# Side-chain swaps in an antibody Fv against a Streptomyces colicin immunity domain

A surface that mixes aromatic rings with acidic side chains poses a chemical problem: a binder has to cover the rings without stripping water from charges it cannot pair. The site studied here, on a colicin immunity domain-containing protein from Streptomyces, presented that mixture across helices and adjoining loops.

Target sequence: MEPVREHGAKATSALVPYVRLAEHFVAGQIDALQFDSRFWEEFHRSPQRISDADFAVLNELFYVVEDFVPDVDAREPGDVTEPELLAAAKTFLDHCRAG

Starting Fv: VH: EVQLVESGGGLVQPGGSLRLSCAASGFTFSDYEMNWVRQAPGKGLEWVGEIAVKVLSYTTHYAESVKGRFTISRDDSKNSLYLQMNSLKTEDTAVYYCARGPSPYIVSPEGWFGLDPWGQGTTVTVSS VL: DIVMTQTPLSLSVTPGQPASISCKSSQSRSELASILLLNWVLQKPGQSPQRLIYEASNRASGVPDRFSGSGSGTDFTLKISRVEAEDVGVYYCMQARRLKTFGQGTKLEIK

Folding the sequences together gives this model.
């Protein structure tokens, strides 16, 4: 069985750093706080030119991250929680593998 | 010379409707999120709502105070932003500004987030 | 909903003296997110608002170096090292996420 080539097809896209972060988060290698912090660090780097398709996929995850409140005691109804952030990361990975 | 020019303000009675326009020039209008912000007489700035770019299906978001009564739309072929205001209340009396938000396509030398530039504003007065 | 609270709401300053304005967010964010989203806006008398500071501490084009911003997390500060007559107006902090949220504004006047 040959390995899935989706990784190779996506290796040069602007999404690659975000895919790596999401994979580590979904695998439990980093927690929600680390994922949130590193997501913003990645976004802050000089932006790469991004295709419409990549932007649409990233934007859905970005809005969830934007509403994530790390401090449980500061959360209000409607704020994004750790399980919701994890679900969004999984959805993001599924969309990046579609094709 | 990026410019935003609002128009369509005026006097209207409570319960009435009004449509504001914002004409954009000097930049690629279709690449940018666009926003409406208002300022009641003697009061501070209050965000009204936004409309996204085409790739995000022109998705809109609104402040709770106007949700269900106001509708933001845009016509990229005319470089124009619109605000349809229905069921107007006296507390909707304000100067209404359009303001340019971020673009997913263009690196801004002055940050990714924020509103720049702003128009001159158009005055809406809701009075019986 | 997030609330941005400015203090003071008004200040009167002798020309040449410093001024300081505080802006506090009702919600914490990651430290970098809080910085990237924080803007200061100035509305001079009779004028439209204009961006003054972006990313919490960076001056917009044409803004004199007597203006400085600082802070992260929930606490942000705008300072003017020596107030001049053209600095009068209302200063707003704004968190520029999807739902843009302004502080109440701080009116700066000359004594």
């Amino acid at each position: 069985m040959e390995p899935v080539r989706e990784h190779g097809a996506k290796a040069t896209s602007a999404l690659v750093p975000y895919v790596r972060l999401a994979e580590h988060f979904v695998a439990g290698q980093i927690d929600a706080l680390q994922f949130d912090s590193r997501f913003w660090e990645e976004f802050h780097r000089s932006p790469q030119r991004i295709s419409d398709a990549d932007f649409a996929v990233l934007n859905e995850l970005f809005y969830v991250v934007e509403d994530f409140v790390p401090d449980v005691d500061a959360r209000e109804p409607g704020d994004v929680t750790e399980p919701e952030l994890l679900a969004a990361a999984k959805t993001f990975l599924d969309h990046c593998r579609a094709g | 010379e990026v410019q935003l020019v609002e128009s369509g303000g005026g006097l209207v009675q409570p319960g009435g409707s009004l449509r504001l326009s914002c004409a954009a020039s000097g930049f690629t209008f279709s690449d940018y999120e666009m926003n409406w912000v208002r300022q009641a007489p003697g009061k501070g700035l209050e965000w009204v709502g936004e409309i996204a770019v085409k790739v995000l299906s022109y998705t809109t978001h609104y402040a709770e105070s106007v949700k269900g009564r106001f509708t933001i739309s845009r016509d990229d072929s005319k470089n124009s932003l619109y605000l349809q205001m229905n069921s107007l209340k006296t507390e909707d009396t304000a100067v209404y500004y359009c303001a340019r938000g971020p673009s997913p396509y263009i690196v801004s030398p002055e940050g990714w987030f924020g509103l720049d530039p702003w128009g001159q504003g158009t005055t809406v007065t809701v009075s019986s | 909903d997030i609330v941005m609270t400015q203090t003071p709401l008004s200040l009167s300053v002798t020309p040449g003296q410093p001024a300081s304005i505080s802006c506090k967010s009702s919600q914490s964010r990651s430290e970098l997110a809080s910085i990237l989203l924080l803007n200061w806006v100035l509305q001079k008398p009779g004028q439209s608002p204009q961006r003054l500071i972006y990313e919490a501490s960076n001056r917009a084009s044409g803004v004199p170096d007597r203006f400085s911003g600082s802070g992260s997390g929930t606490d942000f500060t705008l300072k003017i090292s020596r107030v001049e007559a053209e600095d009068v107006g209302v200063y707003y902090c704004m968190q520029a996420r999807r739902l843009k949220t302004f502080g109440q504004g701080t009116k700066l006047e000359i004594k």

All structures and outcomes were computed, and none was measured. Binder residues are marked VH or VL, and unmarked residues belong to the target. Numbering is sequential along each chain and follows no antibody scheme.

In the starting model, VH loops lay against W40, F43, F55 and F62 and reached D52. VL leucines gathered around W40 and H44, while VL R97 and VL R98 formed salt bridges with D67. Each candidate was made from and compared with the baseline, the best design up to that point.

## VL L36->M

The swap VL L36->M, in CDR-L1, ranked level with the baseline. Leucine had rested against W40 and H44, and the longer, flexible methionine touched F43 as well. The extra reach brought no evident advantage, and leucine was retained.

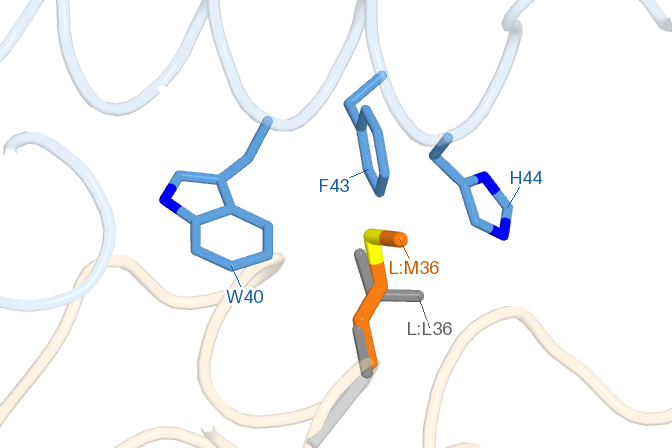
VL L36->M beside W40, F43 and H44, with the old side chain in gray, the new one in orange and target residues in blue. Throughout, dashed lines are the polar contacts of just the one model drawn; the text follows the consensus of the predictions, so the two can differ.

## VL A33->M / VL R98->Y

The candidate carrying VL A33->M / VL R98->Y ranked far lower and was discarded. VL A33 had touched W40, while VL R98 in CDR-L3 had lain against Y63, made a backbone hydrogen bond to E66 and paired with D67. The variant could not be placed reliably on the target. Removing a positive charge beside acidic residues was a plausible cause, but neither swap was tested alone.

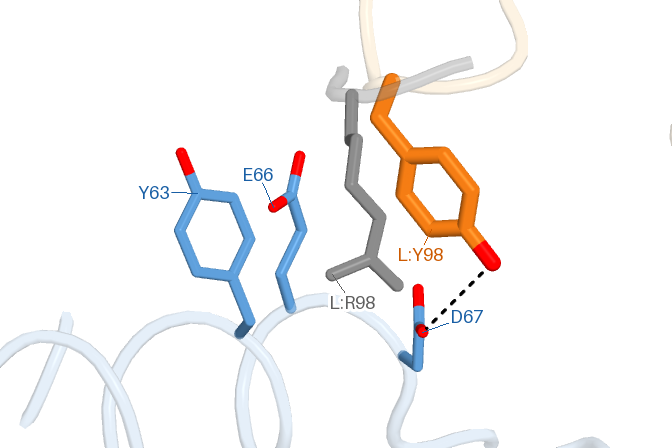
VL R98->Y with target residues Y63, E66 and D67.

## VL S30->D / VL L32->V

The calculation strongly disfavored VL S30->D / VL L32->V, and the baseline stood. VL S30 had only grazed D36, W40 and P70, whereas VL L32 had covered W40, E41 and H44. No dependable model of the new complex emerged. Aspartate may have been repelled by D36, or the shorter valine may have left the helix poorly covered.

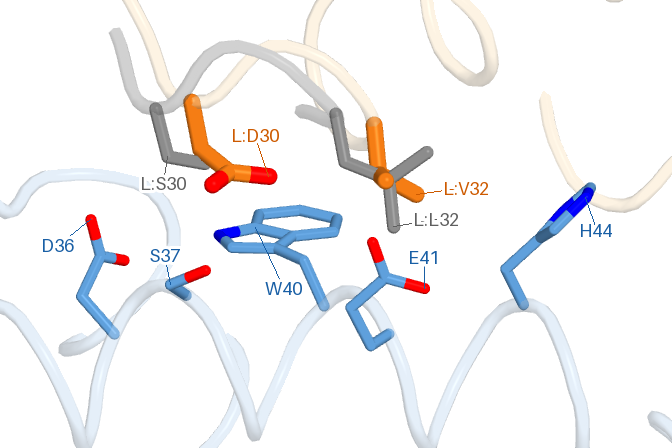
VL S30->D / VL L32->V near D36, S37, W40, E41 and H44.

## VH Y105->R

With VH Y105->R in CDR-H3, the design ranked higher. Tyrosine had leaned on D52 and hydrogen-bonded to it, and arginine formed a salt bridge with the same carboxylate. A charged partner probably suited this aspartate better than a neutral hydroxyl did. The candidate became the baseline.

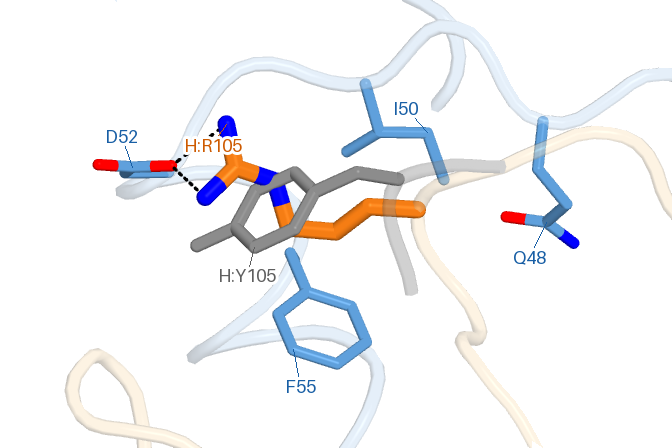
VH Y105->R among Q48, I50, D52 and F55.

## VL R29->G

VL R29->G was far inferior by the score and was not kept. This CDR-L1 arginine had donated a hydrogen bond to the backbone of F68, and with glycine the binding geometry became uncertain. The cost could have come from the missing side chain, from a more flexible loop, or from both.

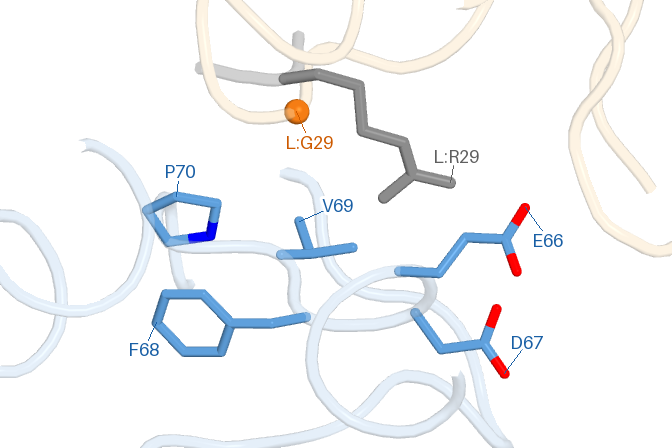
VL R29->G alongside E66, D67, F68, V69 and P70.

## VL A33->L

VL A33->L was strongly favored by the calculation and entered the baseline. Alanine had reached only W40, but leucine spanned W40 and E66, probably filling space between the indole ring and the glutamate's methylene groups.

The surroundings shifted too. VH W112 gained contact with F62, and a close approach of like charges between VL D1 and E76 disappeared, while VL L36 and VL L37 lost contact with W40.

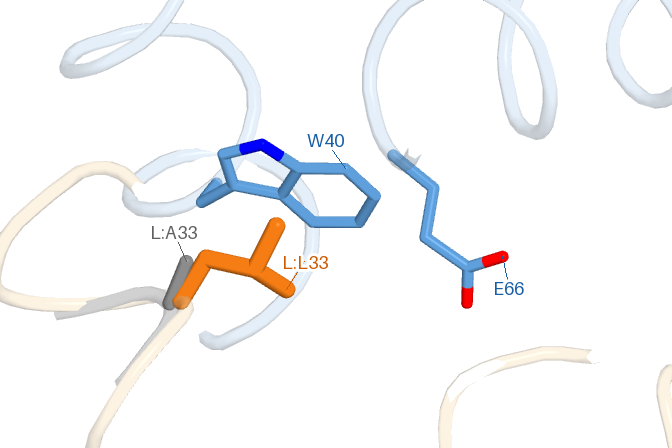
VL A33->L with target residues W40 and E66.

## VL L33->A / VL A60->L

The pair VL L33->A / VL A60->L ranked far lower, so VL L33 stayed. The restored alanine kept W40 but lost E66, and VH W112 came away from F62. A salt bridge gained between VL R98 and D67 did not compensate. VL position 60, in CDR-L2, had no lasting contact with the target as either residue, which made the reversal of the earlier swap the likelier cause.

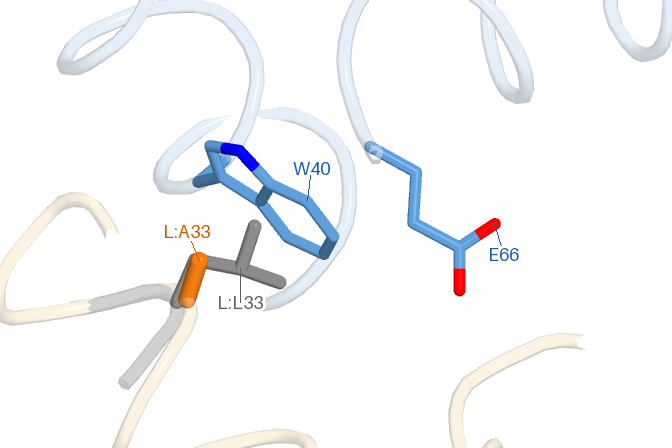
VL L33->A beside W40 and E66.

## VL S30->I / VL L36->I

By the score, VL S30->I / VL L36->I was greatly inferior, and it was dropped. VL I30 settled against D36, S37 and W40, where serine had made only glancing contact. VL I36 touched H44 as leucine had, and VL E55 gained a hydrogen bond to H44. These contacts did not explain the loss.

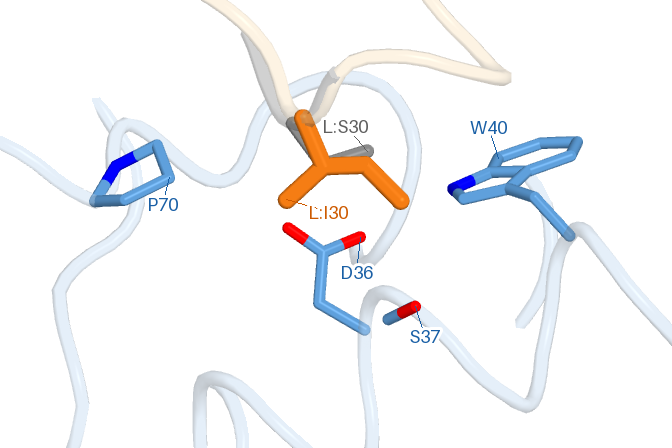
VL S30->I near D36, S37, W40 and P70.

## VH L56->Y / VL R29->W

Combining VH L56->Y / VL R29->W gave a heavily disfavored candidate, which was set aside. In the baseline, VH L56 of CDR-H2 lay on F55 and N59, and VL R29 now hydrogen-bonded to the backbone of E66 while resting on D67. The variant's placement was too uncertain to interpret. Either ring may have been too bulky, although the result also fitted the earlier cost of removing VL R29.

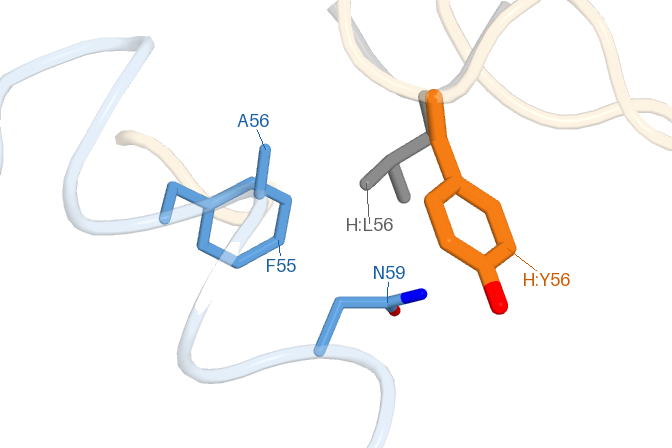
VH L56->Y near F55, A56 and N59, with the variant superimposed on the earlier design's pose.

## VH W112->I / VL L36->V

VH W112->I / VL L36->V ranked much lower, and neither swap was carried forward. The CDR-H3 tryptophan had covered F43 and F62, and VL L36 had touched H44. The calculation found no trustworthy arrangement for the variant. Smaller, beta-branched side chains may have fallen short of these rings, but the separate effects were not resolved.

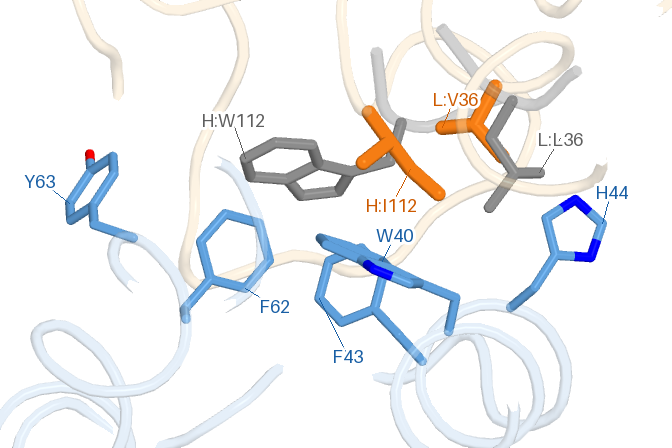
VH W112->I / VL L36->V with W40, F43, H44, F62 and Y63.

## VH F113->L / VL L33->K

The candidate with VH F113->L / VL L33->K was far inferior by the score, leaving the baseline unchanged. In CDR-H3, VH L113 kept the phenylalanine's contacts with F43 and F62 but lost W40, and VH V107 gained I50. VL K33 stayed on W40 and traded the E66 contact for a salt bridge with D36 and hydrogen bonds to the backbone of V65 and F68. Those bonds may not have repaid the cost of removing water from the lysine's charge.

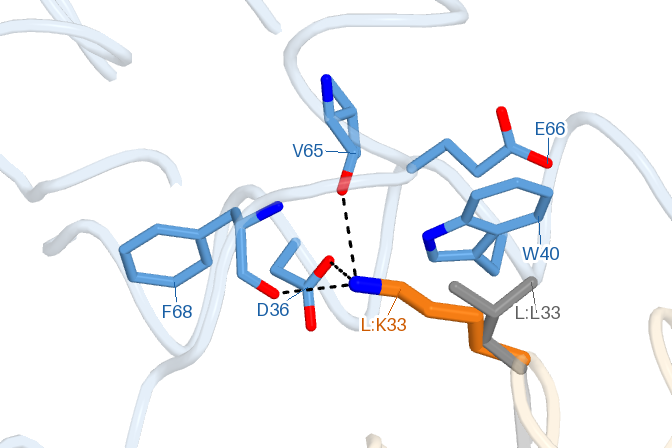
VL L33->K among D36, W40, V65, E66 and F68.

## VH F113->L

On its own, VH F113->L ranked about the same as the baseline and was not adopted. Phenylalanine had pressed against W40, F43 and F62, whereas leucine merely brushed F43, F62 and E66. The rest of the loop may have compensated, since VH I106 met P47 and VH V107 gained both contact with F43 and a main-chain hydrogen bond with Q48. This neutral result pointed to the lysine as the main liability in the preceding pair.

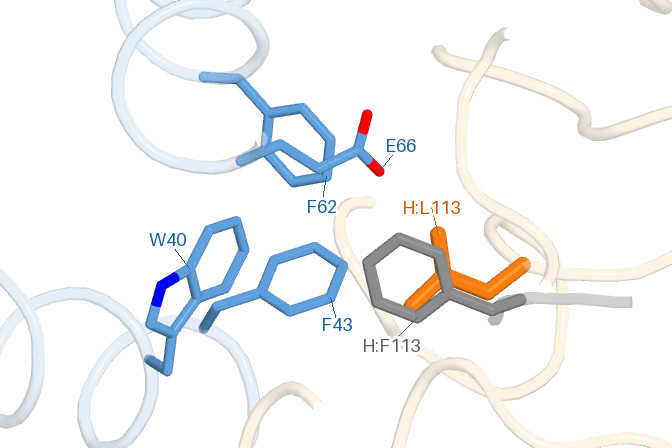
VH F113->L with W40, F43, F62 and E66.

## VH R105->F / VH W112->R

VH R105->F / VH W112->R was superior by the score, and both swaps joined the baseline. VH position 105 gave up its salt bridge with D52. Its new ring sat among F43, I50, F55, L58 and F62, and its backbone hydrogen-bonded to that of I50. VH R112 kept the tryptophan's contact with F43, lost F62, and donated hydrogen bonds to the backbone of F43 and S46.

Burying a ring in this hydrophobic pocket plausibly outweighed the lost charge pair, although the gain could be assigned only to the two swaps together.

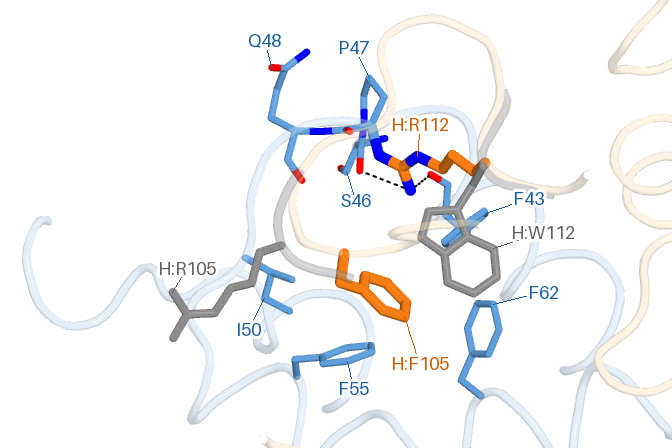
VH R105->F / VH W112->R with F43, S46, P47, Q48, I50, F55 and F62, the old binder superimposed on the new pose.

## VL L33->N

VL L33->N was strongly disfavored by the calculation, and leucine remained. Asparagine touched W40 but not E66, and VH R112 lost its bond to S46. A new salt bridge from VH D31 to R49 and a hydrogen bond from VL R29 to the F68 backbone did not offset the change. Because asparagine is close to leucine in size, the result suggested that this position needed nonpolar character as well as bulk.

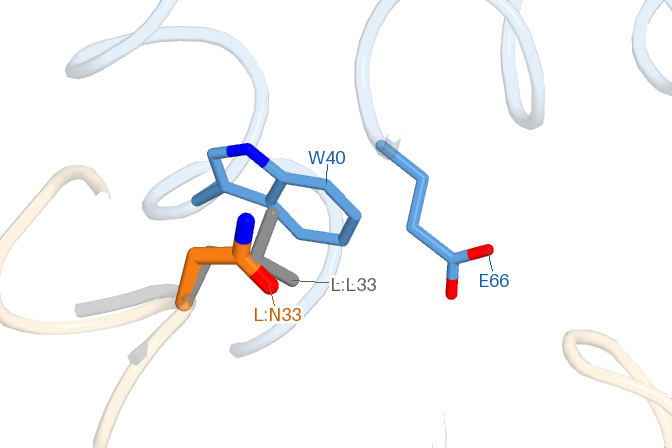
VL L33->N next to W40 and E66.

## VH R112->Y

The calculation neither favored nor disfavored VH R112->Y, so arginine stayed. Tyrosine gave up the hydrogen bonds to the target backbone and lay against F43 and F62. VH F113 regained W40, and VH V107 lost contact with R49. The arginine's bonds thus appeared replaceable when another large side chain covered F43.

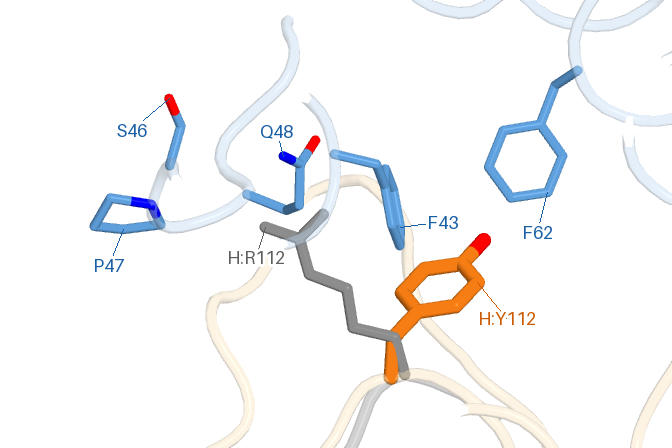
VH R112->Y near F43, S46, P47, Q48 and F62.

## VH F113->L alongside VH F105 and VH R112

Repeated in the altered CDR-H3, VH F113->L left the ranking essentially unchanged and was not retained. Phenylalanine had touched F43 and F62, and leucine kept only F43. A ring at this position appeared dispensable in both versions of the loop.

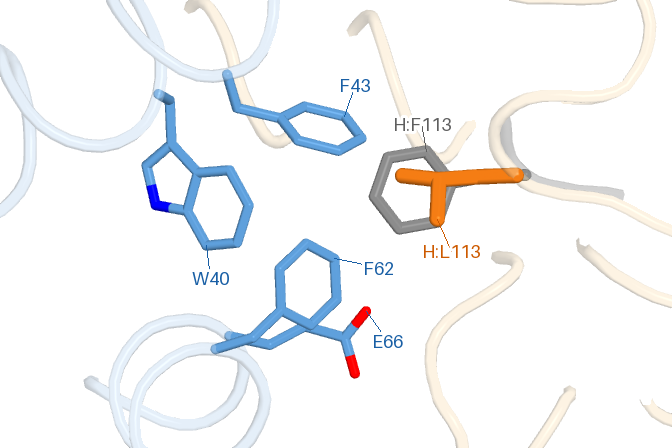
VH F113->L beside W40, F43, F62 and E66.

## The final design and the preferences of the site

The best design overall carried VH Y105->F / VH W112->R / VL A33->L. It ranked far higher than the starting Fv, and its interface was predicted with confidence.

Final Fv: VH: EVQLVESGGGLVQPGGSLRLSCAASGFTFSDYEMNWVRQAPGKGLEWVGEIAVKVLSYTTHYAESVKGRFTISRDDSKNSLYLQMNSLKTEDTAVYYCARGPSPFIVSPEGRFGLDPWGQGTTVTVSS VL: DIVMTQTPLSLSVTPGQPASISCKSSQSRSELLSILLLNWVLQKPGQSPQRLIYEASNRASGVPDRFSGSGSGTDFTLKISRVEAEDVGVYYCMQARRLKTFGQGTKLEIK

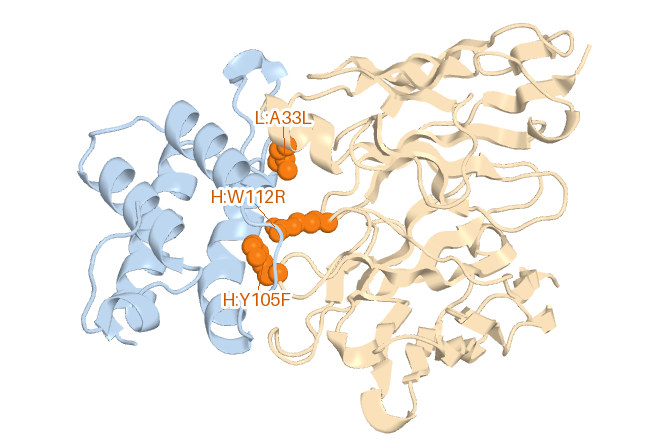
The whole final complex, with the target in pale blue, the binder in pale orange and side chains that differ from the start as orange spheres.

The predictions favored nonpolar side chains at two places: leucine at VL 33, against W40 and E66, and phenylalanine at VH 105, in the pocket lined by F43, I50, F55, L58 and F62. That phenylalanine was accompanied by a large residue over F43 at VH 112, where arginine and tyrosine served about equally. VH 113 accepted phenylalanine or leucine, and VL 36 accepted leucine or methionine. Along the acidic edge at E66 and D67, the favored design kept VL R29, VL R97 and VL R98, of which only VL R29 was tested alone.

The predictions argued against removing VL R29 and against small, polar or charged residues at VL 33. Less certainly, because the evidence came from paired swaps, they disfavored beta-branched residues at VL 36 and replacements for VL S30. Extra contacts or salt bridges alone were a poor guide to predicted binding, which appeared to depend more on keeping nonpolar groups against the aromatic surface and charged partners at its edge.